The starting design is an antibody Fv set against a GyrI-like domain-containing protein from Weissella confusa. Every structure and binding outcome here is predicted by computation rather than measured.

Target: MPPLLGDWTISRVAVERGAWTKDDFVFRLRMLIPDFVPIALAEKILLDAKSAGKAKLIDKVNIVKLPEKRVVQMLHVGPYDDEQISFDHIEMFLNEHQLTRTSQNHTEYYLNDARRIAPDRLKTVLEVEVAPK

Starting design: VH: EVQLQESGPSLVKPSQTLSLTCSVTGDSDIRSYWSWIRKFPGNKLEYMGYINFFGYKGYHPSLKSRISITRDTSKNQYYLQLNSVTTEDTATYYCARPSLGYWGQGTSVTVSS VL: DIVLTQSPATLSVTPGDSVSLSCRASQSIDYRLHWYQQKSHESPRLLIKYVPFSVSGIPSRFSGSGSGTDFTLSINSVETEDFGMYFCQQSYGDPRTFGGGTKLEIK

The two are predicted to dock like this:
């Protein structure tokens, strides 16, 4: 059992997309690498983990540098099933501020663990990439 | 598309255990949770409890001493057990994923000698 | 438990009338109030999820309003298929609870 001792990562591991069978649903997992971590060190750690077979899907993990993007975020408190209400609030905000989404996908930052937290107490940051209308 | 169907006995004797099954098709979302809700004669609804994909569960406090909600993820089935039933447990029982508006047809259960 | 009190218990109307159904919570539940319709021999149908937001596919004549402790479901120009039971439900507190229901019936 890994200790949860103030893991500094925000919510997600950056991973290569798995092969999903859902029709229009695309899903990726990401982990942010803090700027103070040299890229070469991160690559070394990942290579060592792949060589050791640390996890079933470790070979699908890659390190990528993402472009800067303009985003809108909202904290969603409650079940994942209810996220649409928070996205509706986001859409109201975008319309008020003359913004539009640039992607049909979004990013979620999981602030607590669904295995240990009641659905009504879950906290998830929802993030969408935006541009001016 | 998600479909839910409740199954189990329509008649149970007082003091016995009521056991119901919810069979779900089309659901593979690990973020889901599933609920048991019952409707008494006189149109009163009671939220009995829930279970999520990982086995985390919550129960209505008044039922906590005699309710059990479990699951079998390999069969995509969710189970309700209610021990020591009385005539006051006579109701239509629903399984649901309420946040998405998914409800089973309901199964009518009568508790009677 | 958070108690939801619905009024009136029965509301008799003629098709074409506009009506308002009340739900009052025993404590503030912010906007975490939902509305269901249940017709005879059918399962509950979700109309409003987190007041005031309507669920996709619900006729625009249904609208929710309110916050805190006082909530209203409005039906603008009742149609014959609208008769049945209406329940409010809260997801702010544990356990989740339903109101006692309002029966909407033809006059």

Numbering runs sequentially along each chain. Antibody residues are marked heavy or light, and unmarked residues belong to the target.

The Fv sits mainly over two target loops, one around Asp81 and the other around Arg116. Heavy Tyr33, Tyr50, Phe54 and Tyr56 lay their rings against Pro79 and the stretch from Ala114 to Pro119, while light Tyr50 and Phe53 meet the helix bearing Ile85. Salt bridges join heavy Arg31 to Glu83 and Glu108, heavy Arg97 to Asp81, light Lys49 to Asp82, and light Arg96 to Asp120. Each variant is built on the best design so far, the incumbent.

## Variant 1: Arginine and aromatic rings

Predicted affinity following heavy p.Arg31Gln + p.Tyr50His and light p.Tyr50Lys + p.Phe53Val turns out lower. Glutamine lacks the charge that pairs heavy Arg31 with Glu83 and Glu108. The other substitutions shrink the ring against Pro119 and remove those against Ile85. The variant has no reliable pose, and these changes cannot be weighed separately.

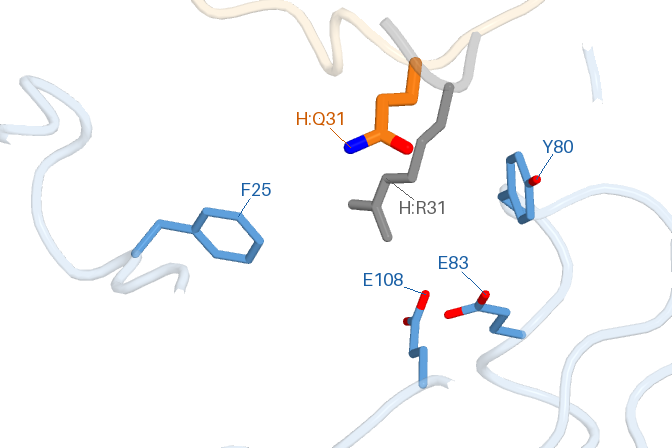
Heavy p.Arg31Gln is overlaid on the earlier design's pose near Tyr80, Glu83 and Glu108, with the old side chain gray, the new one orange and target residues blue. Dashes in these pictures mark polar contacts in a single prediction; the discussion ignores those that don't recur across predictions.

## Variant 2: Heavy position 52

Should heavy p.Asn52Ser be made, recognition of the target is expected to improve. In CDR-H2, asparagine hydrogen-bonds to the Ala114 backbone, whereas the shorter serine only grazes that residue. Heavy Phe54 gains packing against Tyr80, light Phe53 leaves Met92, and light Asp94 approaches the like-charged Asp120. The smaller side chain may let the neighboring ring settle, outweighing the lost bond. This variant becomes the incumbent.

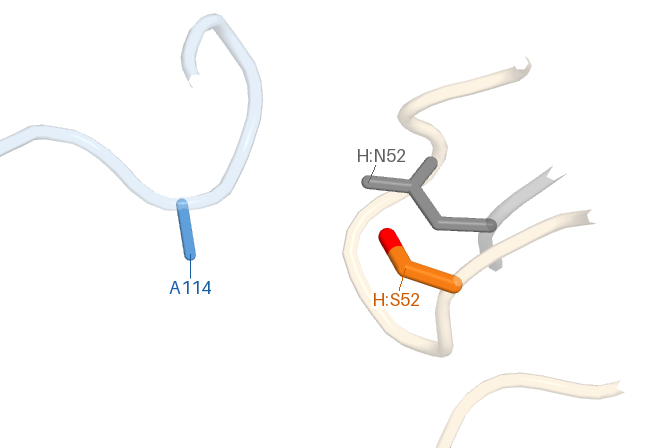
Heavy p.Asn52Ser is shown beside Ala114.

## Variant 3: Light position 32

With light p.Arg32Phe in place, predicted binding is weaker than for the incumbent. This CDR-L1 arginine rests against Val77 and hydrogen-bonds to its backbone. Phenylalanine offers bulk but no side-chain donor, which may explain why no dependable pose emerges.

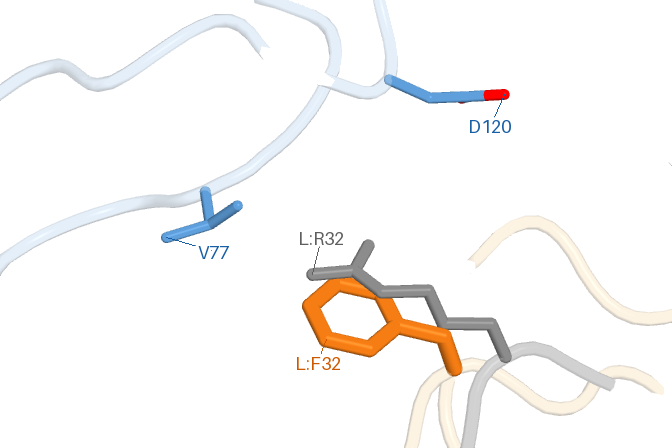
Light p.Arg32Phe is shown with Val77 and Asp120.

## Variant 4: Across the heavy-chain loops

Computed affinity following heavy p.Ser32Gly + p.Tyr33Ala + p.Phe54Tyr + p.Leu100Thr turns out lower. Alanine removes the ring lying on Pro79 and Pro119, while tyrosine adds a hydroxyl to the ring against Tyr80, Ala114 and Arg115. Glycine and threonine trim side chains beside Asp81. The pose is uncertain, and no single cause can be assigned.

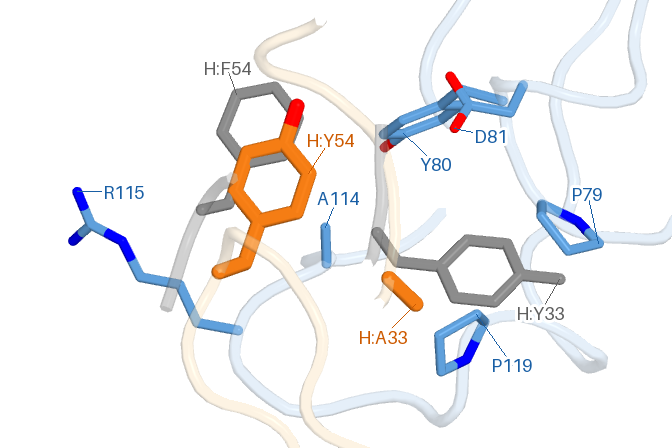
Heavy p.Tyr33Ala + p.Phe54Tyr are shown with Pro79, Tyr80, Ala114, Arg115 and Pro119.

## Variant 5: Heavy position 99

Should heavy p.Ser99Pro be made, predicted recognition deteriorates sharply. The CDR-H3 serine lies against Asp81 and hydrogen-bonds to Asp82. Proline has neither a hydroxyl nor a backbone NH to offer a carboxylate, and it constrains the loop. Either effect could account for the lack of a reliable pose.

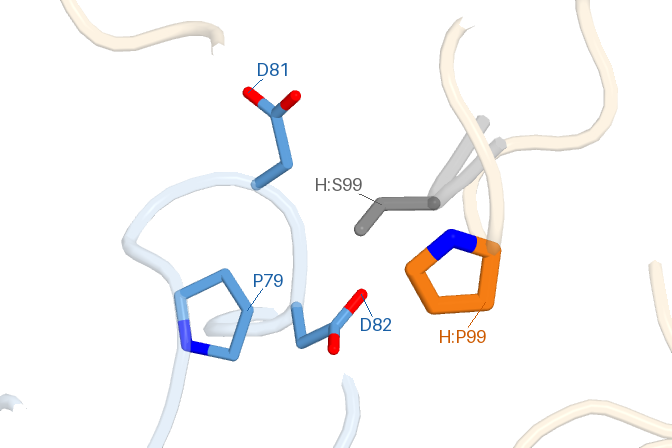
Heavy p.Ser99Pro is overlaid on the earlier design's pose near Pro79, Asp81 and Asp82.

## Variant 6: Heavy position 33

With heavy p.Tyr33Ala alone in place, modelled binding is far weaker than for the incumbent, and the Fv cannot be placed with confidence. Aromatic faces pack well against proline rings, and this CDR-H1 tyrosine links the two target loops through Pro79 and Pro119. A methyl group is probably too small to span them.

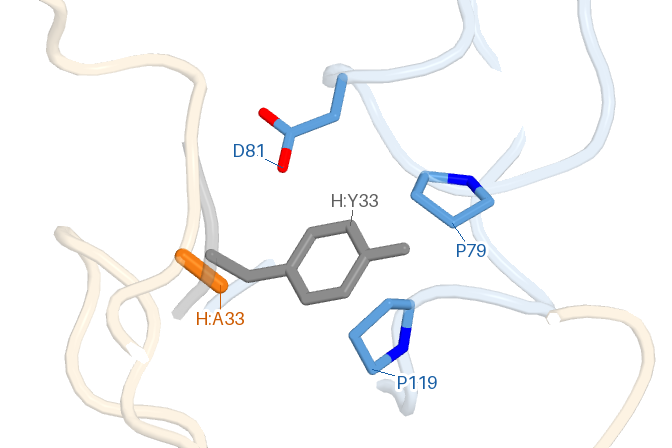
Heavy p.Tyr33Ala is shown with Pro79, Asp81 and Pro119.

## Variant 7: Light position 53

Predicted affinity following light p.Phe53Tyr turns out essentially unchanged. Both rings pack against Ile85 and His89 from CDR-L2, and tyrosine adds a hydrogen bond to His89. Such a bond may merely replace one with water, yielding little net gain. The incumbent keeps phenylalanine.

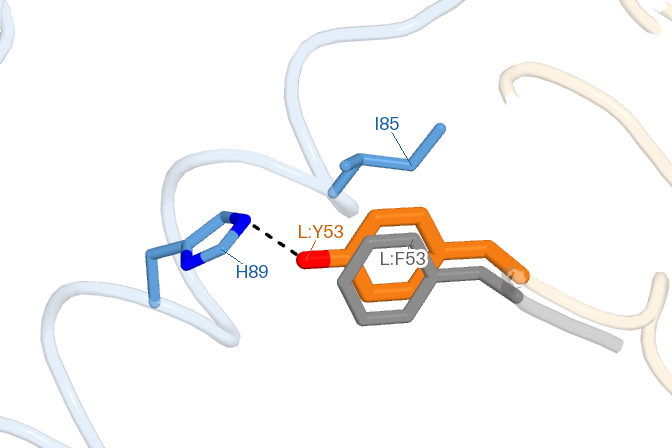
Light p.Phe53Tyr is shown with Ile85 and His89.

## Variant 8: Light position 32 again

Should light p.Arg32Tyr be made, recognition is expected to deteriorate. Unlike phenylalanine, tyrosine can donate a hydrogen bond, yet it too gives no trustworthy pose. Together, these results suggest that the site by the Val77 backbone needs arginine's flexible reach or positive charge, which neither ring supplies.

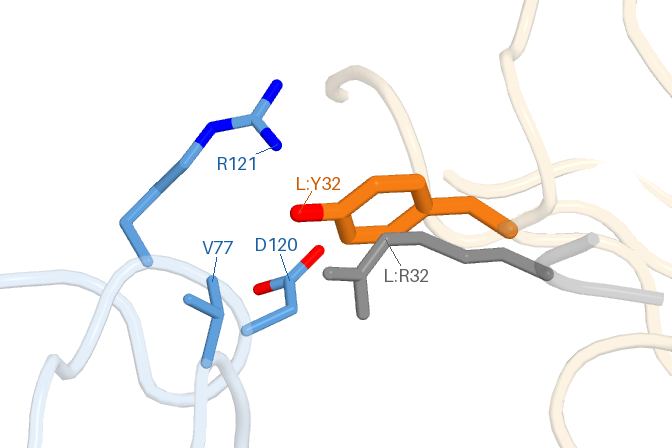
Light p.Arg32Tyr is shown with Val77, Asp120 and Arg121.

## Variant 9: Heavy CDR-H1 and H2, light CDR-L2 and L3

With heavy p.Tyr33Met + p.Tyr56Ile and light p.Phe53His + p.Arg96Asn in place, computed binding is weaker than for the incumbent. Aliphatic side chains replace the rings on the prolines and along Arg115 to Ala118. Histidine brings polarity to Ile85, and asparagine cannot form the salt bridge with Asp120. Without a settled pose, their separate effects remain unknown.

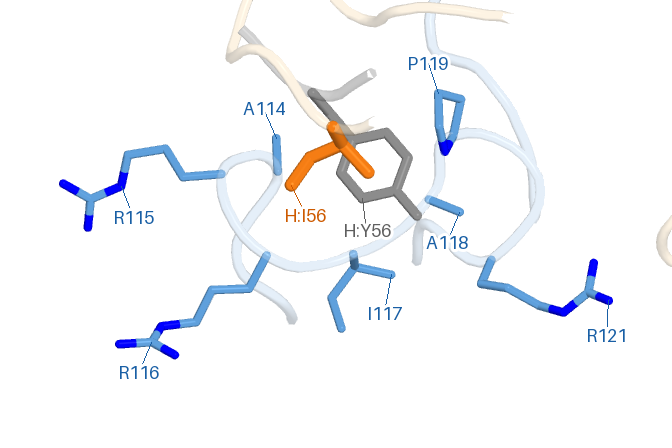
Heavy p.Tyr56Ile is shown along the target segment from Ala114 to Pro119.

## Variant 10: Heavy CDR-H1 and light CDR-L2

Predicted affinity following heavy p.Asp29Gly + p.Ile30Glu and light p.Tyr50Trp + p.Pro52Tyr turns out much higher. Only light position 50 makes steady target contact, before or after. Tryptophan preserves tyrosine's hydrogen bond to Asp82 and its packing on Asp82 and Ile85, using a broader ring. Elsewhere, light Arg32 gains a bond to the Asp120 backbone, light Phe53 trades His89 for Gln84, and heavy Arg31 nears the like-charged Lys22.

The larger ring may fit better, or the glycine introduced and proline removed may reshape their loops. No substitution is isolated, so the credit is shared, and the whole set enters the incumbent.

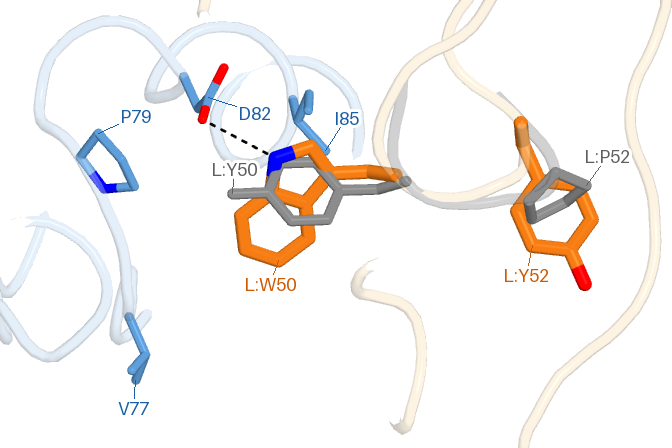
Light p.Tyr50Trp + p.Pro52Tyr are shown with Val77, Pro79, Asp82 and Ile85.

## Variant 11: Around Asp81 and Asp82

Should heavy p.Ser28Tyr + p.Ser32Thr + p.Ser99Asp and light p.Trp50Gly be made, modelled recognition deteriorates greatly, leaving no credible pose. Heavy Ser28 only brushes Asp23, but heavy Ser32 hydrogen-bonds to Asp81, and both replacements add bulk. Aspartate puts negative charge beside Asp81 and Asp82, while glycine removes the indole against Asp82 and Ile85. Repulsion and lost packing are plausible causes, though neither is tested alone.

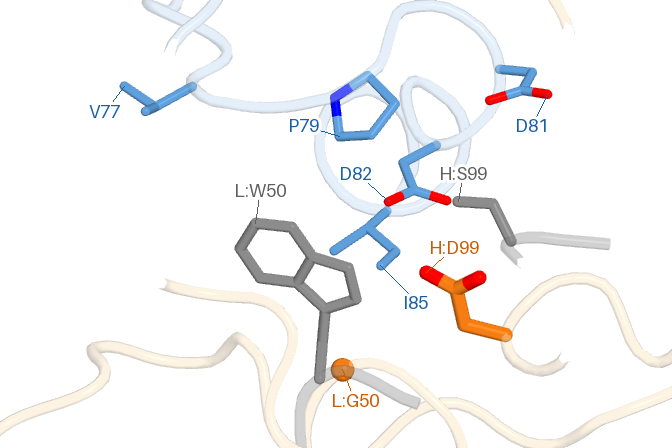
Light p.Trp50Gly and heavy p.Ser99Asp are shown with Pro79, Asp81, Asp82 and Ile85.

## Variant 12: Heavy position 100

With heavy p.Leu100Ser in place, predicted binding is weaker than for the incumbent. This CDR-H3 leucine packs against Asp81, whereas serine makes no lasting contact. Light Phe53 also loses Gln84, and heavy Arg31 moves away from Lys22. Even beside an acidic residue, nonpolar bulk appears more useful here than a short polar group.

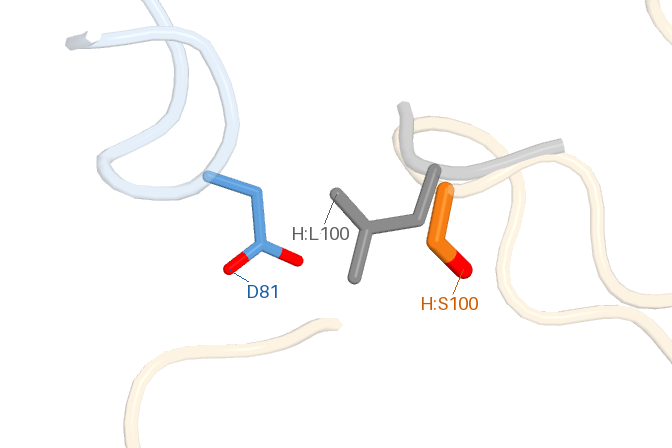
Heavy p.Leu100Ser is shown beside Asp81.

## Variant 13: Heavy position 33 and the light-chain loops

Computed affinity following heavy p.Tyr33Leu and light p.Arg32Lys + p.Trp50Tyr + p.Phe53Gln turns out far lower. Leucine retains Pro119 but loses Pro79, and lysine bonds to the backbone of Val77 but no longer to that of Asp120. Tyrosine keeps tryptophan's partners, while glutamine only skims Ile85 and Asp88.

Heavy Arg97 also loses its salt bridge to Asp81, heavy Ser99 shifts its hydrogen bond from Asp82 to Asp81, and heavy Tyr56 gains Pro119. The decline may reflect several small losses acting together.

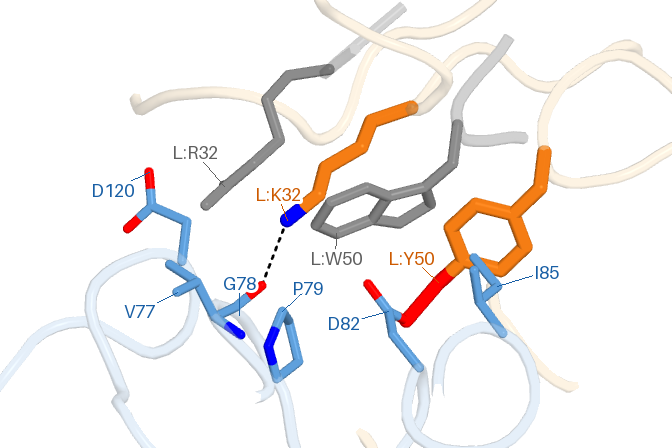
Light p.Arg32Lys + p.Trp50Tyr are shown with Val77, Pro79, Asp82, Ile85 and Asp120.

## Variant 14: Light position 31

Should light p.Tyr31Asp be made, recognition is expected to improve. Neither side chain at this CDR-L1 position makes steady contact with the target. Light Trp50 gains packing against His76, while light Arg32 gives up its bond to the Asp120 backbone. The effect is presumably indirect, and the contacts do not clearly explain it. The substitution is retained.

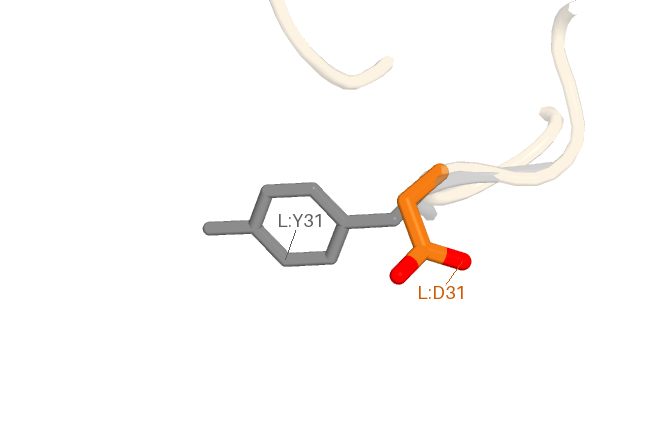
Light p.Tyr31Asp is shown with no target residue close enough to be drawn.

## The resulting design

Variant 14 is the best overall, carrying heavy p.Asp29Gly + p.Ile30Glu + p.Asn52Ser and light p.Tyr31Asp + p.Tyr50Trp + p.Pro52Tyr. Its predicted binding is far stronger than that of the starting design, although confidence in the interface is only moderate.

Final design: VH: EVQLQESGPSLVKPSQTLSLTCSVTGDSGERSYWSWIRKFPGNKLEYMGYISFFGYKGYHPSLKSRISITRDTSKNQYYLQLNSVTTEDTATYYCARPSLGYWGQGTSVTVSS VL: DIVLTQSPATLSVTPGDSVSLSCRASQSIDDRLHWYQQKSHESPRLLIKWVYFSVSGIPSRFSGSGSGTDFTLSINSVETEDFGMYFCQQSYGDPRTFGGGTKLEIK

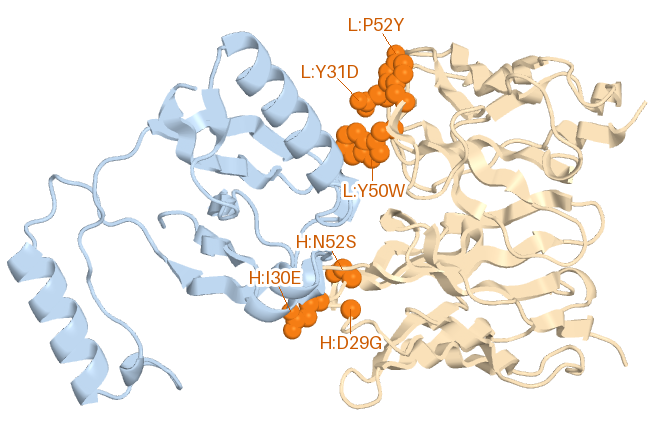
The whole final complex shows the target in pale blue, the binder in pale orange and side chains that differ from the start as orange spheres.

The predictions favor an aromatic ring at heavy 33 across Pro79 and Pro119, a small serine at heavy 52, serine at heavy 99 beside Asp82, leucine at heavy 100 against Asp81, and arginine at light 32 by the Val77 backbone. Light 53 accepts phenylalanine or tyrosine against Ile85, and aspartate is preferred to tyrosine at light 31.

The best model also uses tryptophan at light 50, rings at heavy 50, 54 and 56, and positive charges at heavy 31 and 97 and light 49 and 96 facing the target's carboxylates, although none of these is tested alone. The predictions argue against shrinking heavy 33 or 100, placing a ring at light 32, and introducing proline, or probably a negative charge, at heavy 99.